# Reading an antibody interface, swap by swap

The target is an unannotated protein from an Actinomycetes bacterium, possibly just one domain of it, and the binder is an antibody Fv. Every structure and outcome here is a computed prediction, untested by experiment.

Target: MRRSVRAGLVAVSMSTVVIAGCGGSSGSDSGSTDGATPPDVVAKGDDALKFDQARYAATAGSVEIELVNSGSQPHSLLIEKVSGFKKLSVSGKGDIDRGTATLEPGTYTIYCDVVGHRGAGMEAKLIIS

Starting design: VH: QVQLVQSGAEVKKPGSSVKVSCKASGYTFTDYFINWVRQAPGQGLEWMGEILPKFGATYYNEKFKAKATITADKSTSTAYMELSSLRSEDTAVYYCARDLDIKVGALAYWGQGTTVTVSS VL: DIQMTQSPSSLSASVGDRVTITCRASQDISNRLNWYQQKPGKAPKLLIYYADKLESGVPSRFSGSGSGTDFTFTISSLQPEDIATYFCQQMSYITLTFGGGTKVEIK

Here is the predicted structure of the unmutated complex.
Amino acid sequence: MRRSVRAGLVAVSMSTVVIAGCGGSSGSDSGSTDGATPPDVVAKGDDALKFDQARYAATAGSVEIELVNSGSQPHSLLIEKVSGFKKLSVSGKGDIDRGTATLEPGTYTIYCDVVGHRGAGMEAKLIIS
Amino acid sequence: QVQLVQSGAEVKKPGSSVKVSCKASGYTFTDYFINWVRQAPGQGLEWMGEILPKFGATYYNEKFKAKATITADKSTSTAYMELSSLRSEDTAVYYCARDLDIKVGALAYWGQGTTVTVSS
Amino acid sequence: DIQMTQSPSSLSASVGDRVTITCRASQDISNRLNWYQQKPGKAPKLLIYYADKLESGVPSRFSGSGSGTDFTFTISSLQPEDIATYFCQQMSYITLTFGGGTKVEIK
Repeated sequence: MRRSVRAGLVAVSMSTVVIAGCGGSSGSDSGSTDGATPPDVVAKGDDALKFDQARYAATAGSVEIELVNSGSQPHSLLIEKVSGFKKLSVSGKGDIDRGTATLEPGTYTIYCDVVGHRGAGMEAKLIIS
Repeated sequence: QVQLVQSGAEVKKPGSSVKVSCKASGYTFTDYFINWVRQAPGQGLEWMGEILPKFGATYYNEKFKAKATITADKSTSTAYMELSSLRSEDTAVYYCARDLDIKVGALAYWGQGTTVTVSS
Repeated sequence: DIQMTQSPSSLSASVGDRVTITCRASQDISNRLNWYQQKPGKAPKLLIYYADKLESGVPSRFSGSGSGTDFTFTISSLQPEDIATYFCQQMSYITLTFGGGTKVEIK
């Protein structure tokens, strides 16, 4: 009866240990849906060889990025000039990959490195504040 | 309210350069992209590039990358575009424009335009 | 780069007429298309963003529709003050591109 959340299906990255603390303990998520922390950036790749947005924004620090394949073409996600971020890769429709980057405030470019995809426009700005 | 006020018209000789200014007011200058758009006489609009002043991050249309240099001065809330090695085909009106917001590349606010005329 | 093709390049219509302008992208741009009005001697003015969202203060006779590669801009009842050139512009790529423009005149 309770909806099985996809987050429960997969490896749960560390999520949600956090509690609705009161008093001096750090505040916490107030029991959001699904019981998992949403990614900070969700990029969807499609068969038009695009990310679903030309601009993404997130808060500086530990940034969780999710790549979703909304089509049948394989896609990847890299952050230009951020070599410590292991590229995300998806191959089939509905595939998801996630990774975390530690990003200082700044403007970054994300792109797909599948041959021809960046040239077809598969890139976007990532603005970290 | 948002205002973008550009420097006055310029008449230049071929081979020279020009620096057009765009002074912003009525909003937090560092938080929005400033775009540069050109319009040659009787022609359509061409996007030249943009800057996010907070970080000095620039993006250029490849057509203009060797021609234009886009900068911003946060202390005066002013964006600049310098055109180098001017030729007669650089004669145009040059506009600055601010995005609607950081995530939306719709050009919601426009300067009055700066006419640059290049003639021998 | 992506190309934006506007049709027609110019048109004449009577006051009260419905005016339709089309814009075609060379690649799928989803709904990431904007429409601008430029009156003679003036800077462009944003009318519509994200294909169909009317900018604040823009009269309701202006509308847009479309997704993917084919987009339409409509003036439901042309007014004398609508004499202008209209441009589409895509914002799906880092490089922004405009259509060639459609000049609208009154008969």

Residues are numbered sequentially along each chain, not by an antibody numbering scheme. Binder residues are marked heavy or light.

The starting design sits against several target strands and their neighboring loops. Heavy E50 forms salt bridges with target R55 and K125, and heavy D99 also pairs with R55. Heavy F33 and I102 rest on target I127, while heavy F55, A57 and Y59 cover the stretch from target P105 to T107. Light R32 holds the target backbone at F51 and D52, and light Y93 and I94 lie along target A120, G121, E123 and K125.

Each new design is built from, and compared with, the best so far, called the incumbent.

## Design 1: heavy F33Y/F55T/D101E

Heavy F33 packs against target R55 and I127, heavy F55 covers target P105 and G106, and heavy D101 only grazes R55. Here's what these swaps do in the prediction: they lower affinity sharply.

No reliable pose emerges, so there are no new contacts to read. Trading the broad ring of heavy F55 for a small threonine may cost packing, but any of the swaps could contribute. The starting design remains the incumbent.

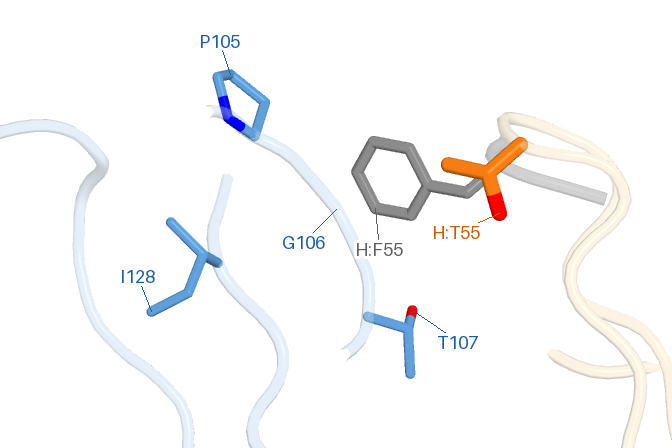
Heavy F55T laid onto the earlier pose beside target P105, G106, T107 and I128, with the old side chain gray, the new one orange and target residues blue. The close-ups each come from a single predicted structure, whose polar contacts are dashed; only those that persist from model to model count as bonds in the text.

## Design 2: heavy L52S/D99P, light R32E

Heavy L52 brushes target T107 and I127, and heavy D99 pairs with target R55. Light R32 hydrogen-bonds to the backbone of target F51 and D52 and leans on Q53. Relative to the incumbent, this design is predicted to bind far worse.

Again the pose is too uncertain to interpret. Proline cannot form a salt bridge, and glutamate cannot donate hydrogen bonds as arginine does, so either loss could matter. None of the swaps is kept.

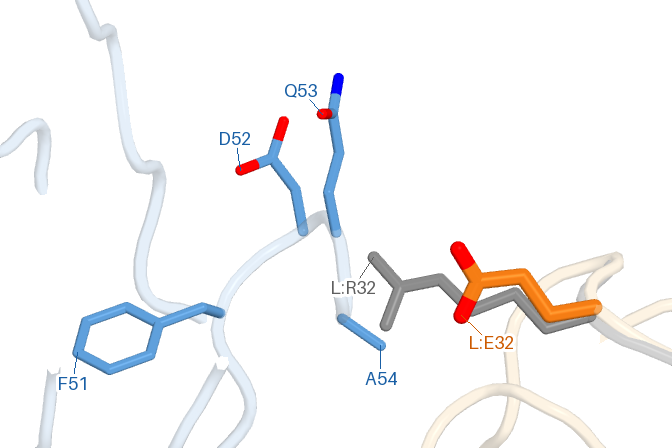
Light R32E laid onto the earlier pose, with target F51, D52, Q53 and A54.

## Design 3: heavy G105N

Heavy G105, in CDR-H3, makes only glancing contact with target R55. Given G105N, the model expects improved binding.

The asparagine packs against target R55 and hydrogen-bonds to it, although heavy Y59 loses its packing on target T107. An amide oxygen is a good acceptor for arginine, and filling the space beside R55 probably explains the gain. This design becomes the incumbent.

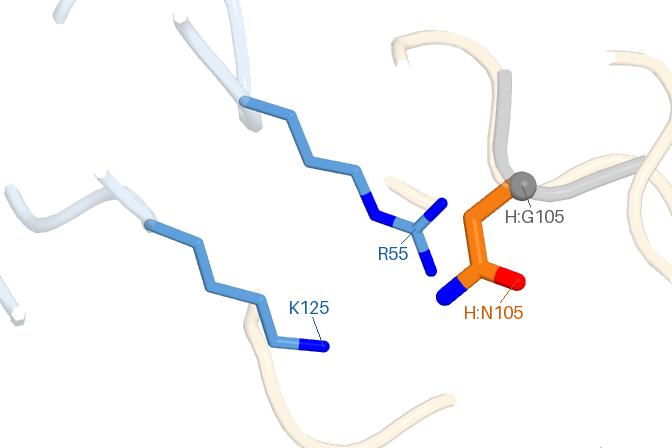
Heavy G105N with target R55 and K125.

## Design 4: light S30D

Light S30, in CDR-L1, has no consistent contact with the target. The predicted effect of S30D is to leave affinity about where it was.

The aspartate lands near target D46, a like charge, and finds no partner. Any repulsion seems mild, perhaps because water screens it. The incumbent stays.

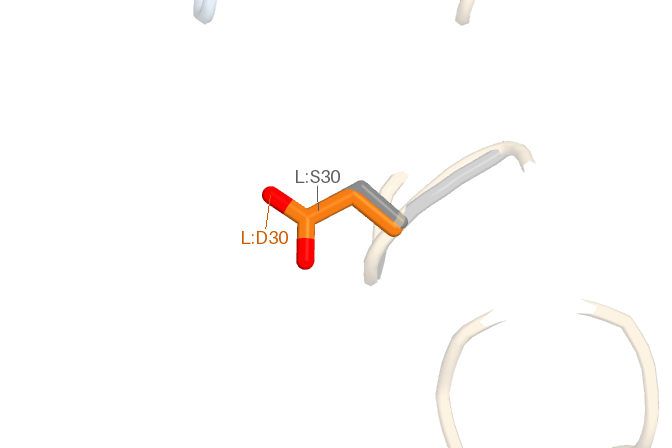
Light S30D, with the old binder laid onto the new pose and no target residue close enough to draw.

## Design 5: heavy Y59W

In the incumbent, heavy Y59 hydrogen-bonds to target T107 and packs against target K125. By prediction, Y59W probably binds about as well.

Tryptophan packs against both residues but lacks the hydrogen bond. Its larger ring may repay what the lost hydroxyl supplied. With no clear gain, tyrosine is retained.

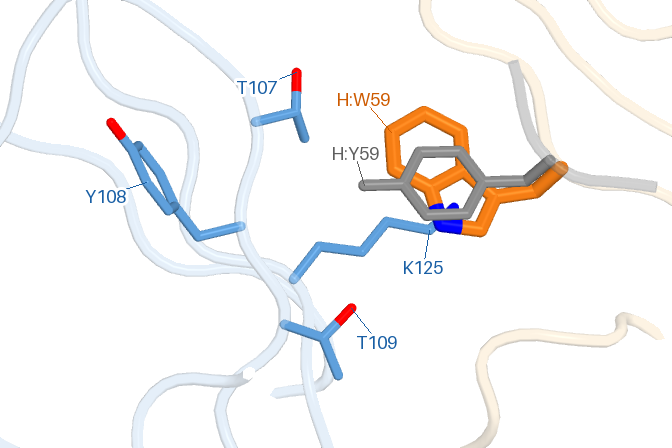
Heavy Y59W with target T107, Y108, T109 and K125.

## Design 6: heavy F55L, light Y93V/I94L

Heavy F55 spans target P105, G106, T107 and I128. Light Y93 packs on target K50, A120 and G121 and bonds to the A120 backbone, while light I94 rests on target E123 and K125. With these swaps, the model expects diminished binding.

Heavy L55 reaches only target G106 and S129, light V93 scarcely meets the target, and light L94 keeps just K125. Light Q27 and S30 pick up contacts as heavy A57, Y59 and K103 lose some. Replacing aromatic rings with smaller side chains probably leaves too much surface uncovered, though the blame cannot be divided. The incumbent stays.

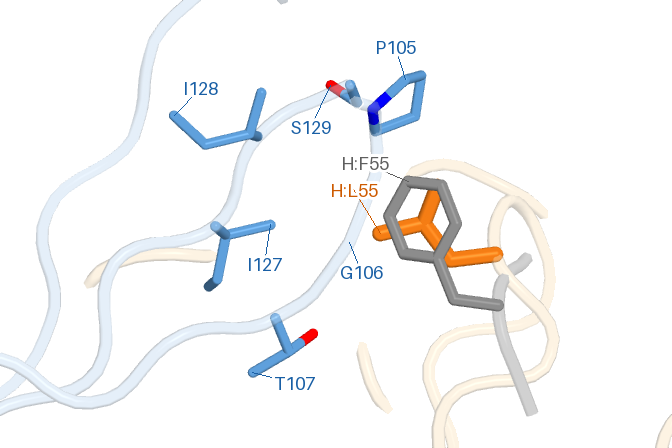
Heavy F55L with target P105, G106, T107, I127, I128 and S129.

## Design 7: heavy F33Y/A57D, light S30D

Heavy F33 lies on target R55 and I127, heavy A57 touches target T107, and light S30 has no steady partner. Here's what the combination does: it raises predicted affinity by a large margin.

Heavy Y33 keeps the same packing. Heavy D57 hydrogen-bonds to target T107 and takes over the salt bridge to K125 from heavy E50, while heavy Y59 shifts its hydrogen bond from T107 to target E123. Light D30, still near target D46, now pairs with K50.

Matching acids to these lysines is a plausible source of the gain. Yet light S30D alone made little difference, and the other swaps are not isolated, so the credit belongs to the set. All three enter the new incumbent.

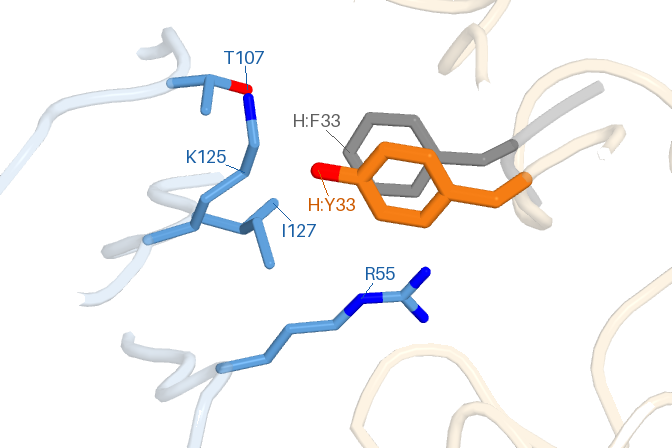
Heavy F33Y with target R55, T107, K125 and I127.

## Design 8: light Y93R

Light Y93 now packs on target G121 and hydrogen-bonds to target E123. Relative to the incumbent, Y93R is predicted to bind far better.

The arginine keeps G121, packs along target K50 and hydrogen-bonds to the backbone of target A48. Heavy Y59 gains packing on E123, while heavy D57 gives up its hydrogen bond to target T107. Arginine's reach and its hydrogen-bond donors likely let it fasten onto the A48 loop. This is the new incumbent.

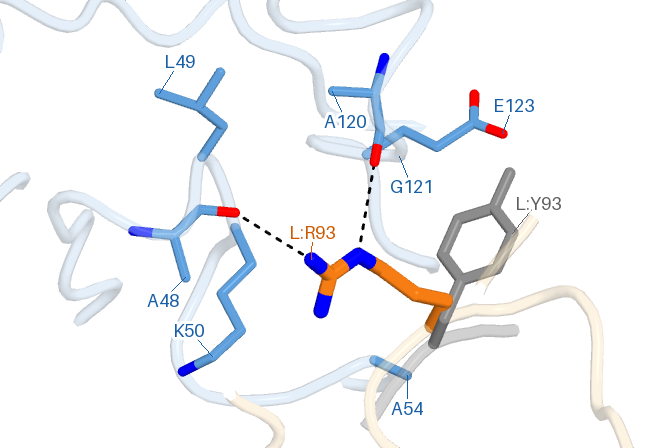
Light Y93R with target A48, L49, K50, A54, A120, G121 and E123.

## Design 9: heavy Y33K/L52I, light I29Y

Heavy Y33 packs on target R55 and I127, heavy L52 also meets I127, and light I29 just brushes target K50. Given these swaps, the model expects greatly diminished binding.

The pose shifts. Heavy I52 keeps I127 and light Y29 grazes target D52, but heavy K33 has no stable contact. Some packing forms elsewhere, while heavy D57 loses target T107 and K125. A lysine near target R55 is a reasonable suspect, since it brings like charge and removes a ring, but it is not tested alone. The swaps are dropped.

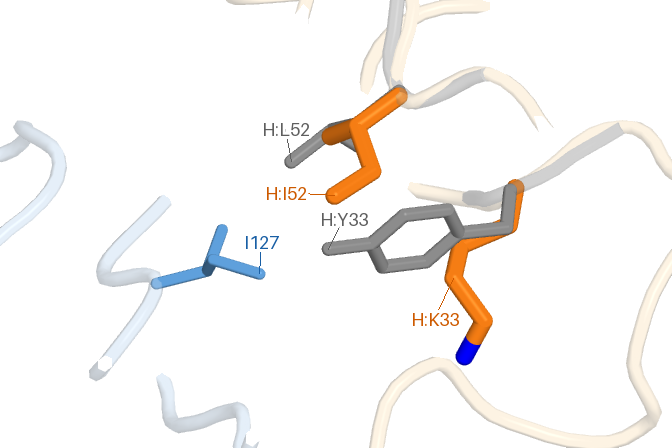
Heavy Y33K/L52I with target I127, the old binder laid onto the new pose.

## Design 10: heavy Y33F/N105G, light R93Y

These swaps restore starting residues. Heavy Y33 rests on target R55 and I127, heavy N105 bonds to R55, and light R93 bonds to the target A48 backbone. Together, the reversions lower predicted affinity steeply.

Heavy F33 and light Y93 preserve the packing, but the hydrogen bonds from heavy N105 and light R93 disappear. The salt bridge to target K125 passes from heavy D57 back to E50. The loss agrees with designs 3 and 8, and says little about the hydroxyl of heavy Y33. The incumbent stays.

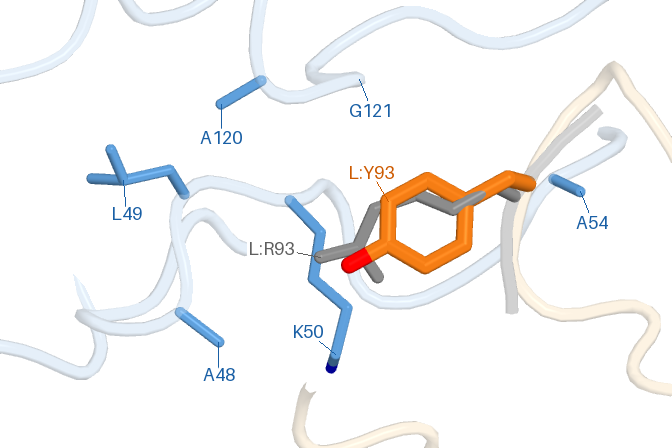
Light R93Y with target A48, L49, K50, A54, A120 and G121.

## Design 11: heavy L52D/Y59G, light D30G

Heavy L52 packs on target I127, heavy Y59 bonds to target E123 and covers E123 and K125, and light D30 pairs with target K50. Against the incumbent, this design is expected to bind worse.

Heavy D52 gains a hydrogen bond to target T107, but heavy G59 loses steady contact and light G30 hardly reaches K50. The new bond apparently cannot repay the lost packing and salt bridge. Nothing is carried forward.

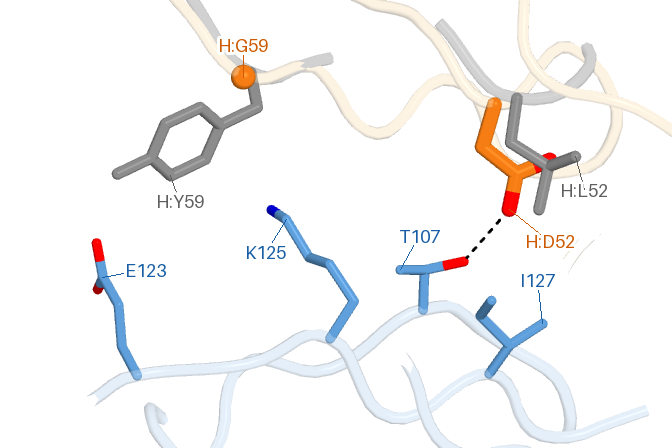
Heavy L52D/Y59G with target T107, E123, K125 and I127.

## Design 12: light R93K

Light R93 bonds to the backbone of target A48 and packs on target K50 and G121. Given R93K, the model expects much weaker binding.

Lysine keeps only G121. Light D28 and R32 gain some packing, but the salt bridges from heavy D57 to target K125 and from light D30 to K50 both vanish. Positive charge alone seems insufficient: arginine's longer reach and flat guanidinium group probably matter. Arginine is retained.

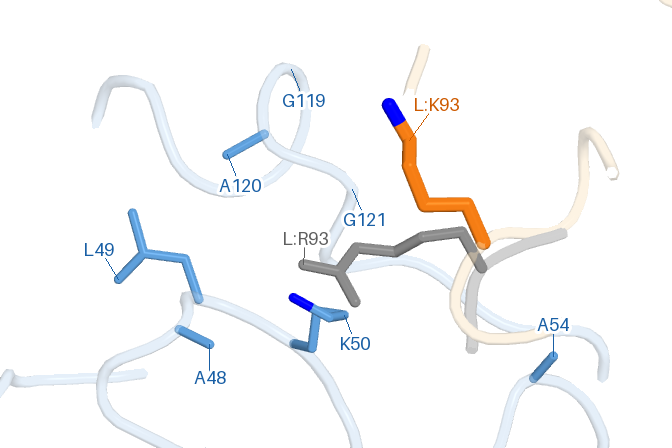
Light R93K with target A48, L49, K50, A54, G119, A120 and G121.

## Design 13: light S92H

Light S92 sits at the fringe of target K50 and A54. Here's what S92H does to predicted affinity: it cuts it heavily.

Histidine packs on target K50, and contacts reshuffle elsewhere. Heavy L52 and Y59 lose packing, while heavy E50 and D57 gain polar contacts. These exchanges do not clearly explain so large a drop, though the ring may crowd the region beside light R93. The incumbent stays.

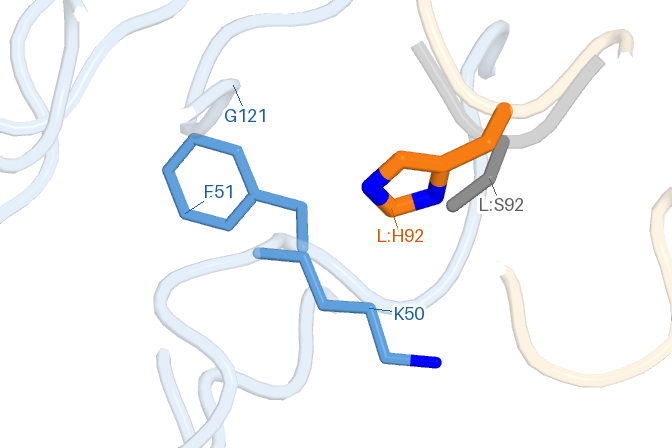
Light S92H with target K50, F51 and G121.

## Design 14: heavy K54Y

Heavy K54, in CDR-H2, only skims target S129. Relative to the incumbent, K54Y is predicted to bind worse.

The tyrosine finds no lasting contact, and nearby heavy L52 loses its packing on target I127. The swap may disturb the loop without offering anything in return, so it is not kept.

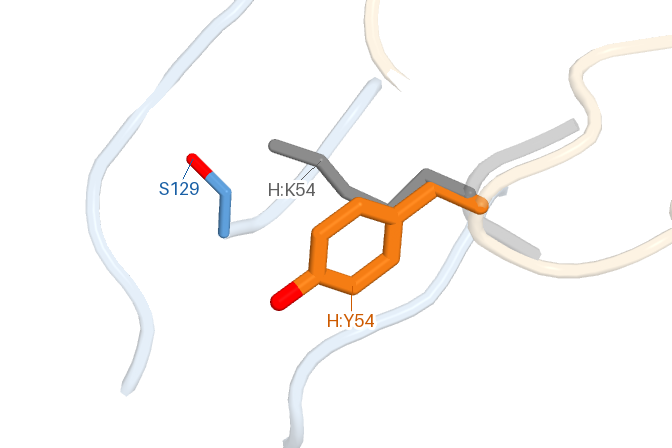
Heavy K54Y with target S129.

## What this target wants

The best overall is design 8, carrying heavy F33Y/A57D/G105N and light S30D/Y93R. It is predicted to bind far better than the start, and its modelled interface is confident.

Final design: VH: QVQLVQSGAEVKKPGSSVKVSCKASGYTFTDYYINWVRQAPGQGLEWMGEILPKFGDTYYNEKFKAKATITADKSTSTAYMELSSLRSEDTAVYYCARDLDIKVNALAYWGQGTTVTVSS VL: DIQMTQSPSSLSASVGDRVTITCRASQDIDNRLNWYQQKPGKAPKLLIYYADKLESGVPSRFSGSGSGTDFTFTISSLQPEDIATYFCQQMSRITLTFGGGTKVEIK

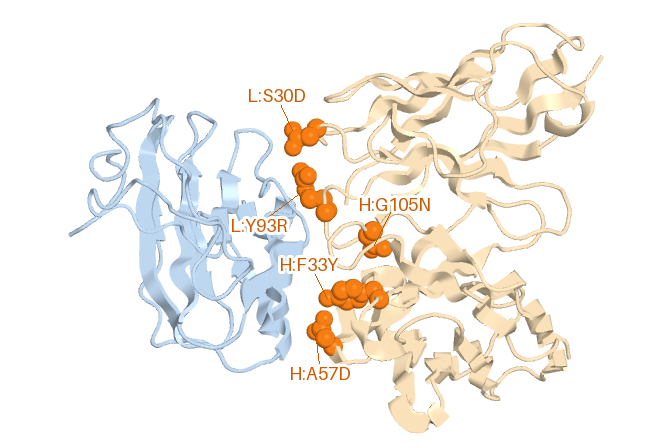
The final complex, with the target pale blue, the binder pale orange and side chains that differ from the start as orange spheres.

The predictions favor surrounding target R55 with acids at heavy 50 and 99, an asparagine at heavy 105 and an aromatic ring at heavy 33. That ring joins the hydrophobic heavy L52 and I102 on target I127. They also favor a ring at heavy 55 over target P105 and G106, and tyrosine or tryptophan at heavy 59 against target K125. Acids at heavy 57 and light 30 complement target K125 and K50, although their support comes from combined swaps.

On the light chain, the clearest preference is arginine at position 93, reaching the target A48 backbone. Light R32 holds the backbone of target D52, and light I94 supplies nonpolar packing from target E123 to K125.

The predictions argue against lysine at light 93, histidine at light 92 and tyrosine at heavy 54, each tested alone. Less directly, they discourage shrinking the interface's aromatic residues, putting positive charge at heavy 33, or removing the charged anchors at heavy 99 and light 32.